User: The target is a hemerythrin-like domain-containing protein from Nitrosomonadales: MRLQWSDSLSIGNAQMDSDHRNLLGIMSTVEHALRSGNGQILSQTFQRLVDGVGIHFANEERLAKTIDLPFDNHRKMNLYLQQELEHMRIELDAKNGVWSDGAIEHFSHCLKNWMAAHIGRDERLLKPALTAQPYDLKP

The starting nanobody, numbered sequentially along its chain, is: DVQLQESGGGLVQAGGSLRLSCAASGSTGEFTMRGWWRQAPGKEREFVARITLNGRTKLADSVKGRFTISIDSAENTLALQMNRLKPEDTAVYYCFAVSDRLYWGQGTQVTVSS

A model of the two together, with the target as the first chain:
Amino acid sequence: MRLQWSDSLSIGNAQMDSDHRNLLGIMSTVEHALRSGNGQILSQTFQRLVDGVGIHFANEERLAKTIDLPFDNHRKMNLYLQQELEHMRIELDAKNGVWSDGAIEHFSHCLKNWMAAHIGRDERLLKPALTAQPYDLKP
Amino acid sequence: DVQLQESGGGLVQAGGSLRLSCAASGSTGEFTMRGWWRQAPGKEREFVARITLNGRTKLADSVKGRFTISIDSAENTLALQMNRLKPEDTAVYYCFAVSDRLYWGQGTQVTVSS
Repeated sequence: MRLQWSDSLSIGNAQMDSDHRNLLGIMSTVEHALRSGNGQILSQTFQRLVDGVGIHFANEERLAKTIDLPFDNHRKMNLYLQQELEHMRIELDAKNGVWSDGAIEHFSHCLKNWMAAHIGRDERLLKPALTAQPYDLKP
Repeated sequence: DVQLQESGGGLVQAGGSLRLSCAASGSTGEFTMRGWWRQAPGKEREFVARITLNGRTKLADSVKGRFTISIDSAENTLALQMNRLKPEDTAVYYCFAVSDRLYWGQGTQVTVSS
């Protein structure tokens, strides 16, 4: 999966699509910091990724509640994904910008796989349910 | 891989009742949401009702108080109880089911005469 938004990634909800677009942008910044070897910039941009994921997962749960979609299994997977990101953050912080080319490719691959798995799960969970019914997100 | 089949449609007098059923066959798995849309001649499809895996329901305003949606877990069938039917309820009724994709039935005709 590329770290770039395209309309083919849309699941038909403006907030979810905006969140996914924003996360892809942050992940590209994390990858750039990783390849530059700048540990301070990497730590800052990775924290932005962690924060953005938290906000996005809260938005997912709000949408699921609005359409009465069962969310327990998705929430459990979201927690697992957050723990995986935190493990990556800790490992990268410990290296403090001193990475081999092999480590750079490994973490870049992990980030891409992480995002692809998440977008695929959102598509499978949310898109059919959003298509099947009208829903109203207005207050 | 999943097939949905509606039944129970037909002709009924205004004020009468009908009960539609929708059976699923094939590799059904667990549906997170099931429901009904309808389409009257010359009109766009309109939402009627849906029920989620947790039993939470939503009905269109035009049918609230008259229609009830339910699941028969023993038969794994979706039902729509339609009471106090009006000529405006005349339509083809389509069931749907949601899992990792959206499945549709072929539809059943409901005709309400004045």

Expert: All structures and outcomes here are computed predictions, with nothing measured in a lab.

User: What does R50→Q in the binder's CDR2 do?

Expert: It is predicted to impair binding. In the parent, R50 forms a salt bridge with target D68 and hydrogen-bonds to target Q133 and the I67 backbone. The variant has no reliable pose, perhaps because glutamine lacks arginine's charge and reach.

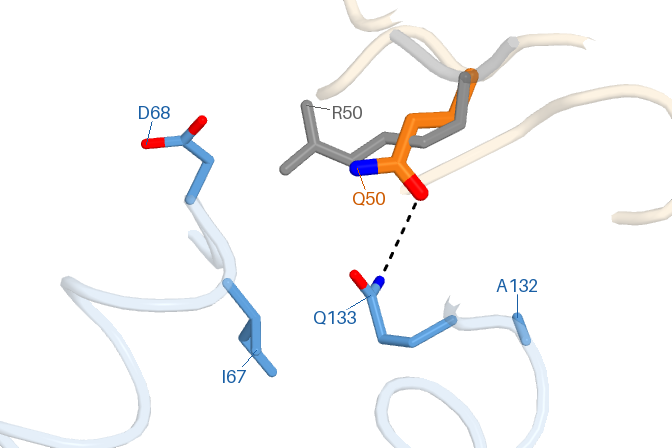
R50→Q beside target I67, D68 and Q133, with the old side chain gray, the new one orange and target residues blue. Dashes in these pictures mark polar contacts in a single prediction; the description keeps to bonds found in a majority of the models.

User: What about R50→K with L53→V, also in CDR2?

Expert: The pair ranks lower and cannot be placed with confidence. Lysine keeps the charge but offers fewer hydrogen bonds, while valine shortens a side chain resting on target P70. Either could be responsible.

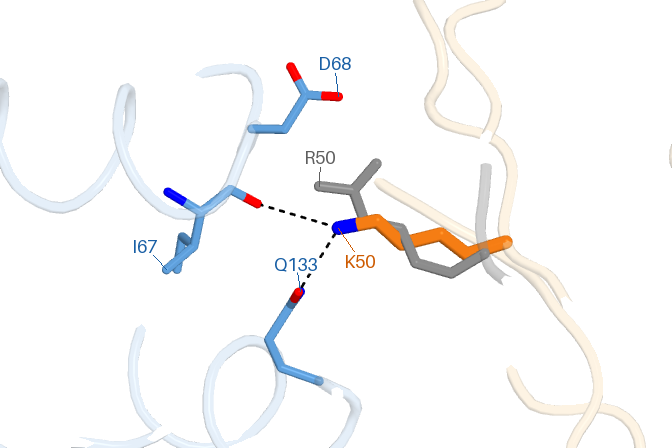
R50→K near target I67, D68 and Q133.

User: And R50→K with F96→G in CDR3?

Expert: This variant underperforms in silico. Besides altering R50, it removes the ring that lies against target A132. No dependable pose emerges, and the two effects cannot be separated.

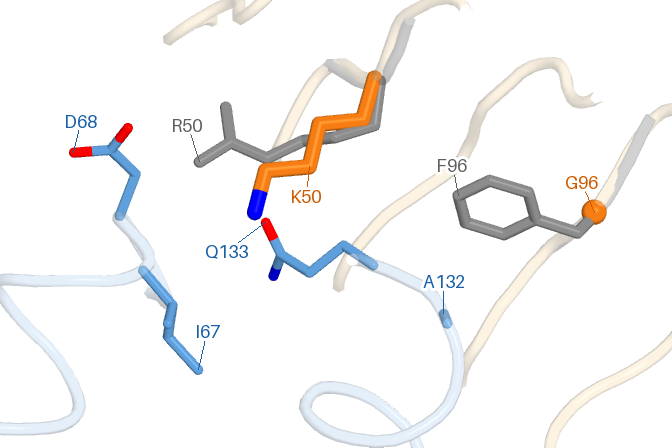
R50→K and F96→G overlaid on the parent's pose, with target I67, D68, A132 and Q133.

User: How do K58→L in CDR2 and R101→K in CDR3 fare?

Expert: Together they are predicted to improve binding, and both enter the parent. Binder position 58 trades a hydrogen bond to the target's P134 backbone for a glancing contact with Q133, while position 101 only grazes target P128 before and after. These contacts don't explain the gain, and neither mutation can take the credit alone.

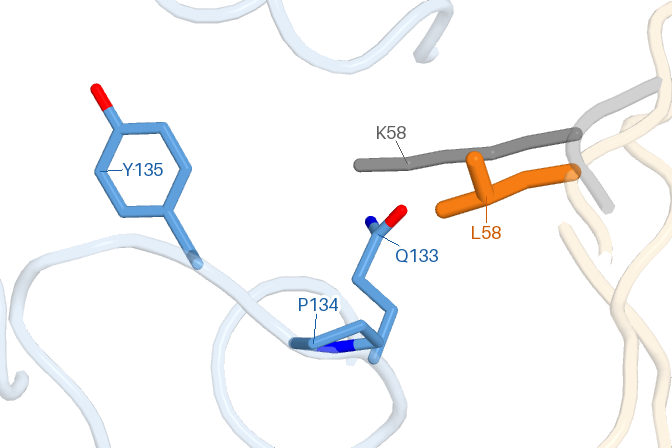
K58→L beside target Q133, P134 and Y135.

User: What happens with R50→H plus V98→M in CDR3?

Expert: The variant ranks far lower, with no trustworthy pose. Histidine is shorter than arginine and mostly neutral, so it probably cannot keep the salt bridge to target D68. Methionine may also crowd target P128 and A129, where valine sits.

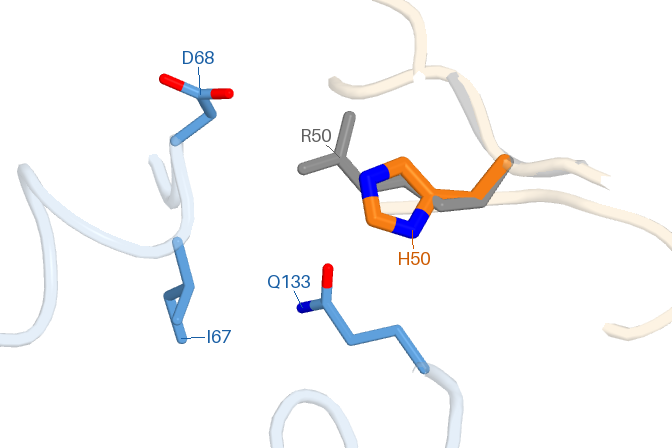
R50→H overlaid on the parent's pose, with target I67, D68 and Q133.

User: What about F96→S alone?

Expert: It is expected to hurt. A small polar side chain replaces the ring covering target A132, and the binder's placement becomes uncertain. This suggests that the nonpolar contact matters in its own right.

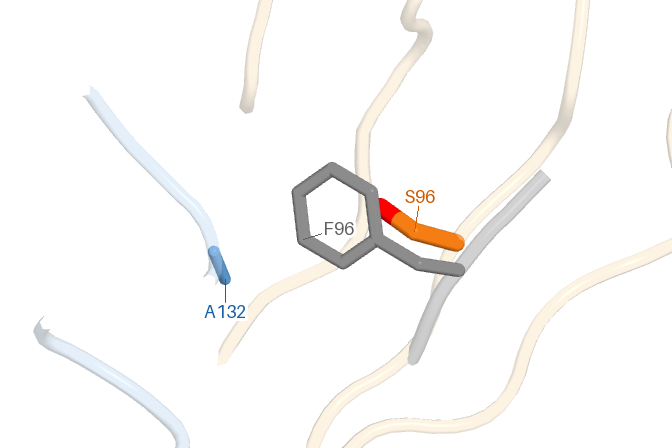
F96→S next to target A132.

User: And L53→A with F96→G?

Expert: That variant is predicted to bind far worse, and its pose is unresolved. Both mutations strip away hydrophobic bulk, which plausibly leaves target P70 and A132 less well covered.

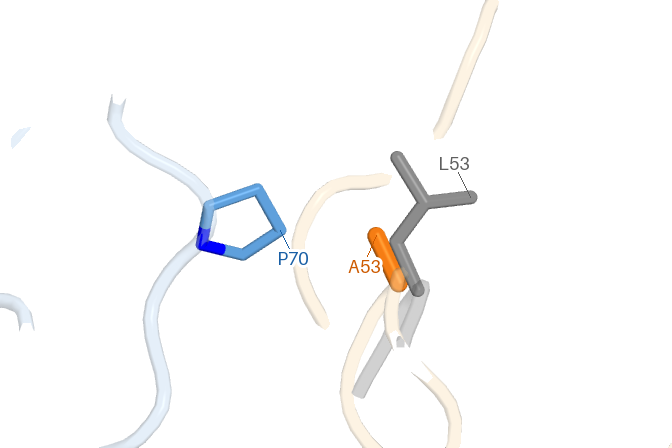
L53→A overlaid on the parent's pose, with target P70.

User: What does T32→Y in CDR1 do?

Expert: It outperforms the parent in silico and is carried forward. Threonine hardly reaches target L69 and P70, whereas tyrosine lies against both, so its broad ring seems to suit this nonpolar stretch of loop. CDR2 also adjusts: binder T52 and N54 gain hydrogen bonds to target D68, while binder R50 loses its salt bridge and L53 its packing against target P70.

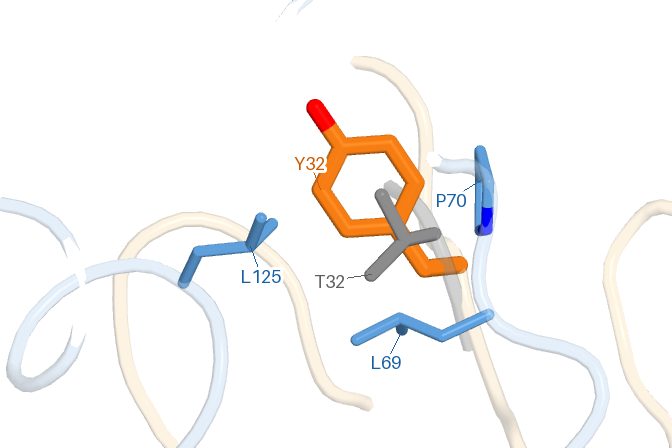
T32→Y with target L69, P70 and L125.

User: How about L102→I in CDR3?

Expert: It ranks lower. Leucine contacts target T131 and A132, but isoleucine keeps only A132. Branching nearer the backbone apparently fits this helical surface less well, even at the same size.

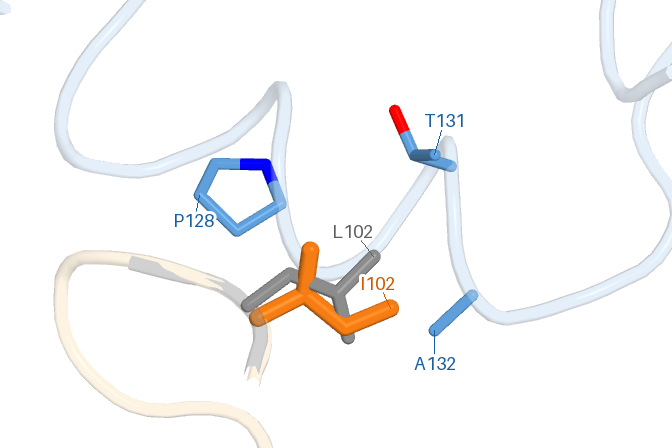
L102→I beside target P128, T131 and A132.

User: What comes of L58→E with F96→V?

Expert: They are predicted to impair binding greatly, leaving no convincing pose. In the current parent, L58 rests against target L137, where a charge may be unwelcome. Valine stays hydrophobic but may be too short to replace the ring over target A132.

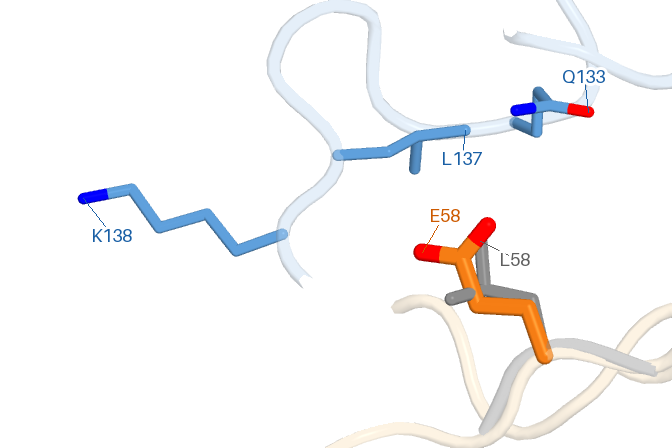
L58→E overlaid on the parent's pose, with target Q133, L137 and K138.

User: And R56→Y in CDR2 with V98→W?

Expert: This pair underperforms by a wide margin in silico. Tyrosine cannot reproduce R56's salt bridge to target D68, and tryptophan may be too large for valine's place against target P128 and A129. Without a reliable pose, both explanations are tentative.

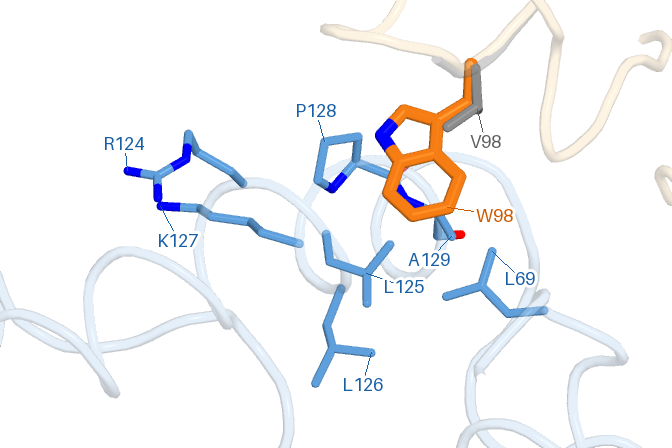
V98→W overlaid on the parent's pose, with target residues including L69, P128 and A129.

User: What does M33→Q in CDR1 do?

Expert: It is predicted to bind far better and becomes the parent. Methionine leans on target Q133, whereas glutamine settles against target I67 and hydrogen-bonds to its backbone. An amide of similar length seems to satisfy a backbone group that methionine cannot. Binder T52 also gains packing with target I67, and binder R56 gains hydrogen bonds to the backbone of target K65 and T66.

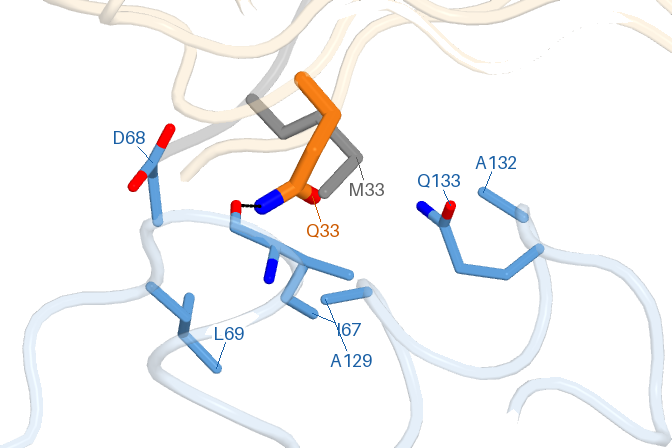
M33→Q among target residues including I67, D68 and Q133.

User: How does R56→P fare?

Expert: It ranks far lower. Arginine supplies those backbone hydrogen bonds, packing against target T66 and a salt bridge to D68. Proline merely rests against D68, so losing the long, charged hydrogen-bond donor is the likely cause.

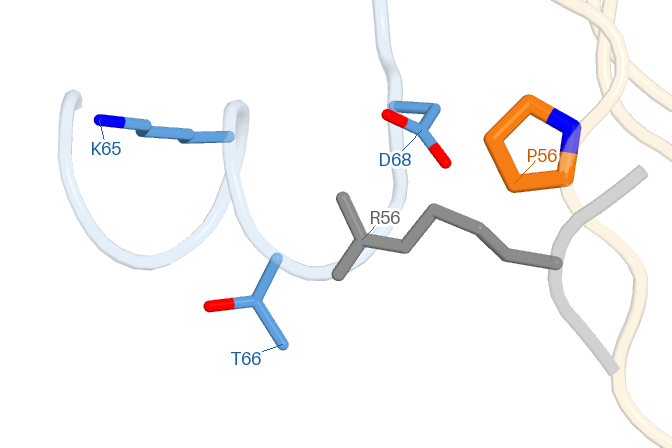
R56→P beside target K65, T66 and D68.

User: What about L58→I with V98→F?

Expert: The combination is expected to hurt badly, and the binder cannot be placed reliably. Isoleucine reshapes a side chain that now lies on target P134, while phenylalanine may overfill the space by target P128 and A129. Neither effect is isolated.

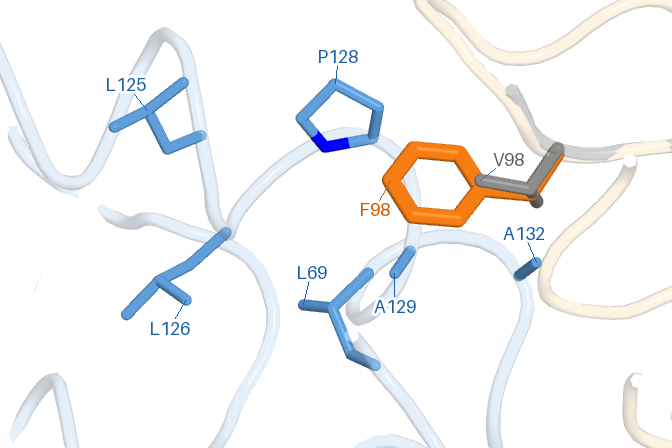
V98→F overlaid on the parent's pose, with target residues including P128, A129 and A132.

User: And R50→N?

Expert: Predicted binding is far worse. Asparagine keeps the hydrogen bond to target Q133 but loses the packing there. Binder Q33 also loses its hold on target I67, and binder N54 its hydrogen bond to target D68. Since R50 has no salt bridge in this parent, its value may lie partly in supporting its neighbors.

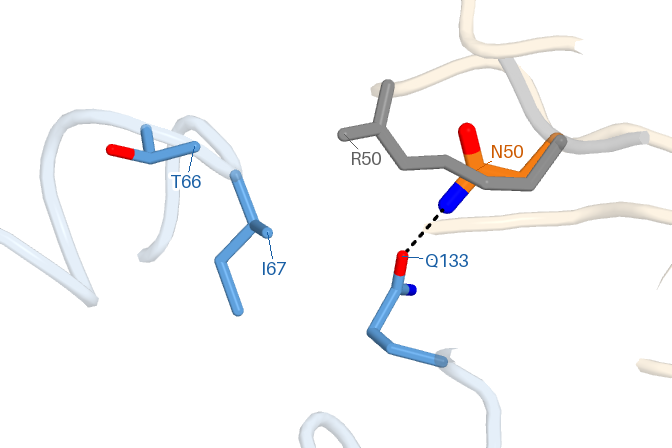
R50→N near target T66, I67 and Q133.

User: Which design ranks highest overall?

Expert: The one carrying T32→Y, M33→Q, K58→L and R101→K, which ranks far above the start and has a confidently predicted interface: DVQLQESGGGLVQAGGSLRLSCAASGSTGEFYQRGWWRQAPGKEREFVARITLNGRTLLADSVKGRFTISIDSAENTLALQMNRLKPEDTAVYYCFAVSDKLYWGQGTQVTVSS

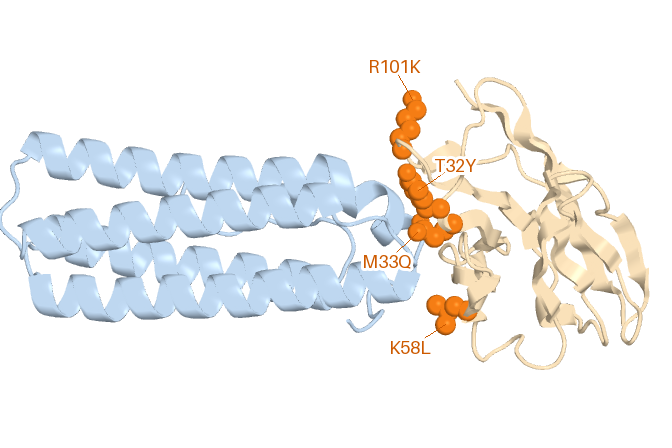
The final complex, with the target pale blue, the binder pale orange and the side chains that differ from the start as orange spheres.

User: What does this target want from a binder?

Expert: Along target K65 to D68, the predictions favor polar partners: binder Q33 for the I67 backbone, T52 and N54 for D68, and R56 for both D68's charge and the backbone of K65 and T66. They also favor an aromatic Y32 against target L69 and P70, and arginine at binder position 50 beside target Q133.

From target P128 to P134, they favor well-fitted hydrophobic side chains: binder F96, V98 and L102 on the helix, and F47 and L58 on P134. Binder W37 also covers target A132 and hydrogen-bonds to its backbone. The case for W37, F47, T52 and N54 rests on modelled contacts alone.

The predictions argue against replacing R50 or R56, shrinking F96, or putting isoleucine at 102. Larger residues at 98 also look unfavorable, though they appear only alongside other mutations.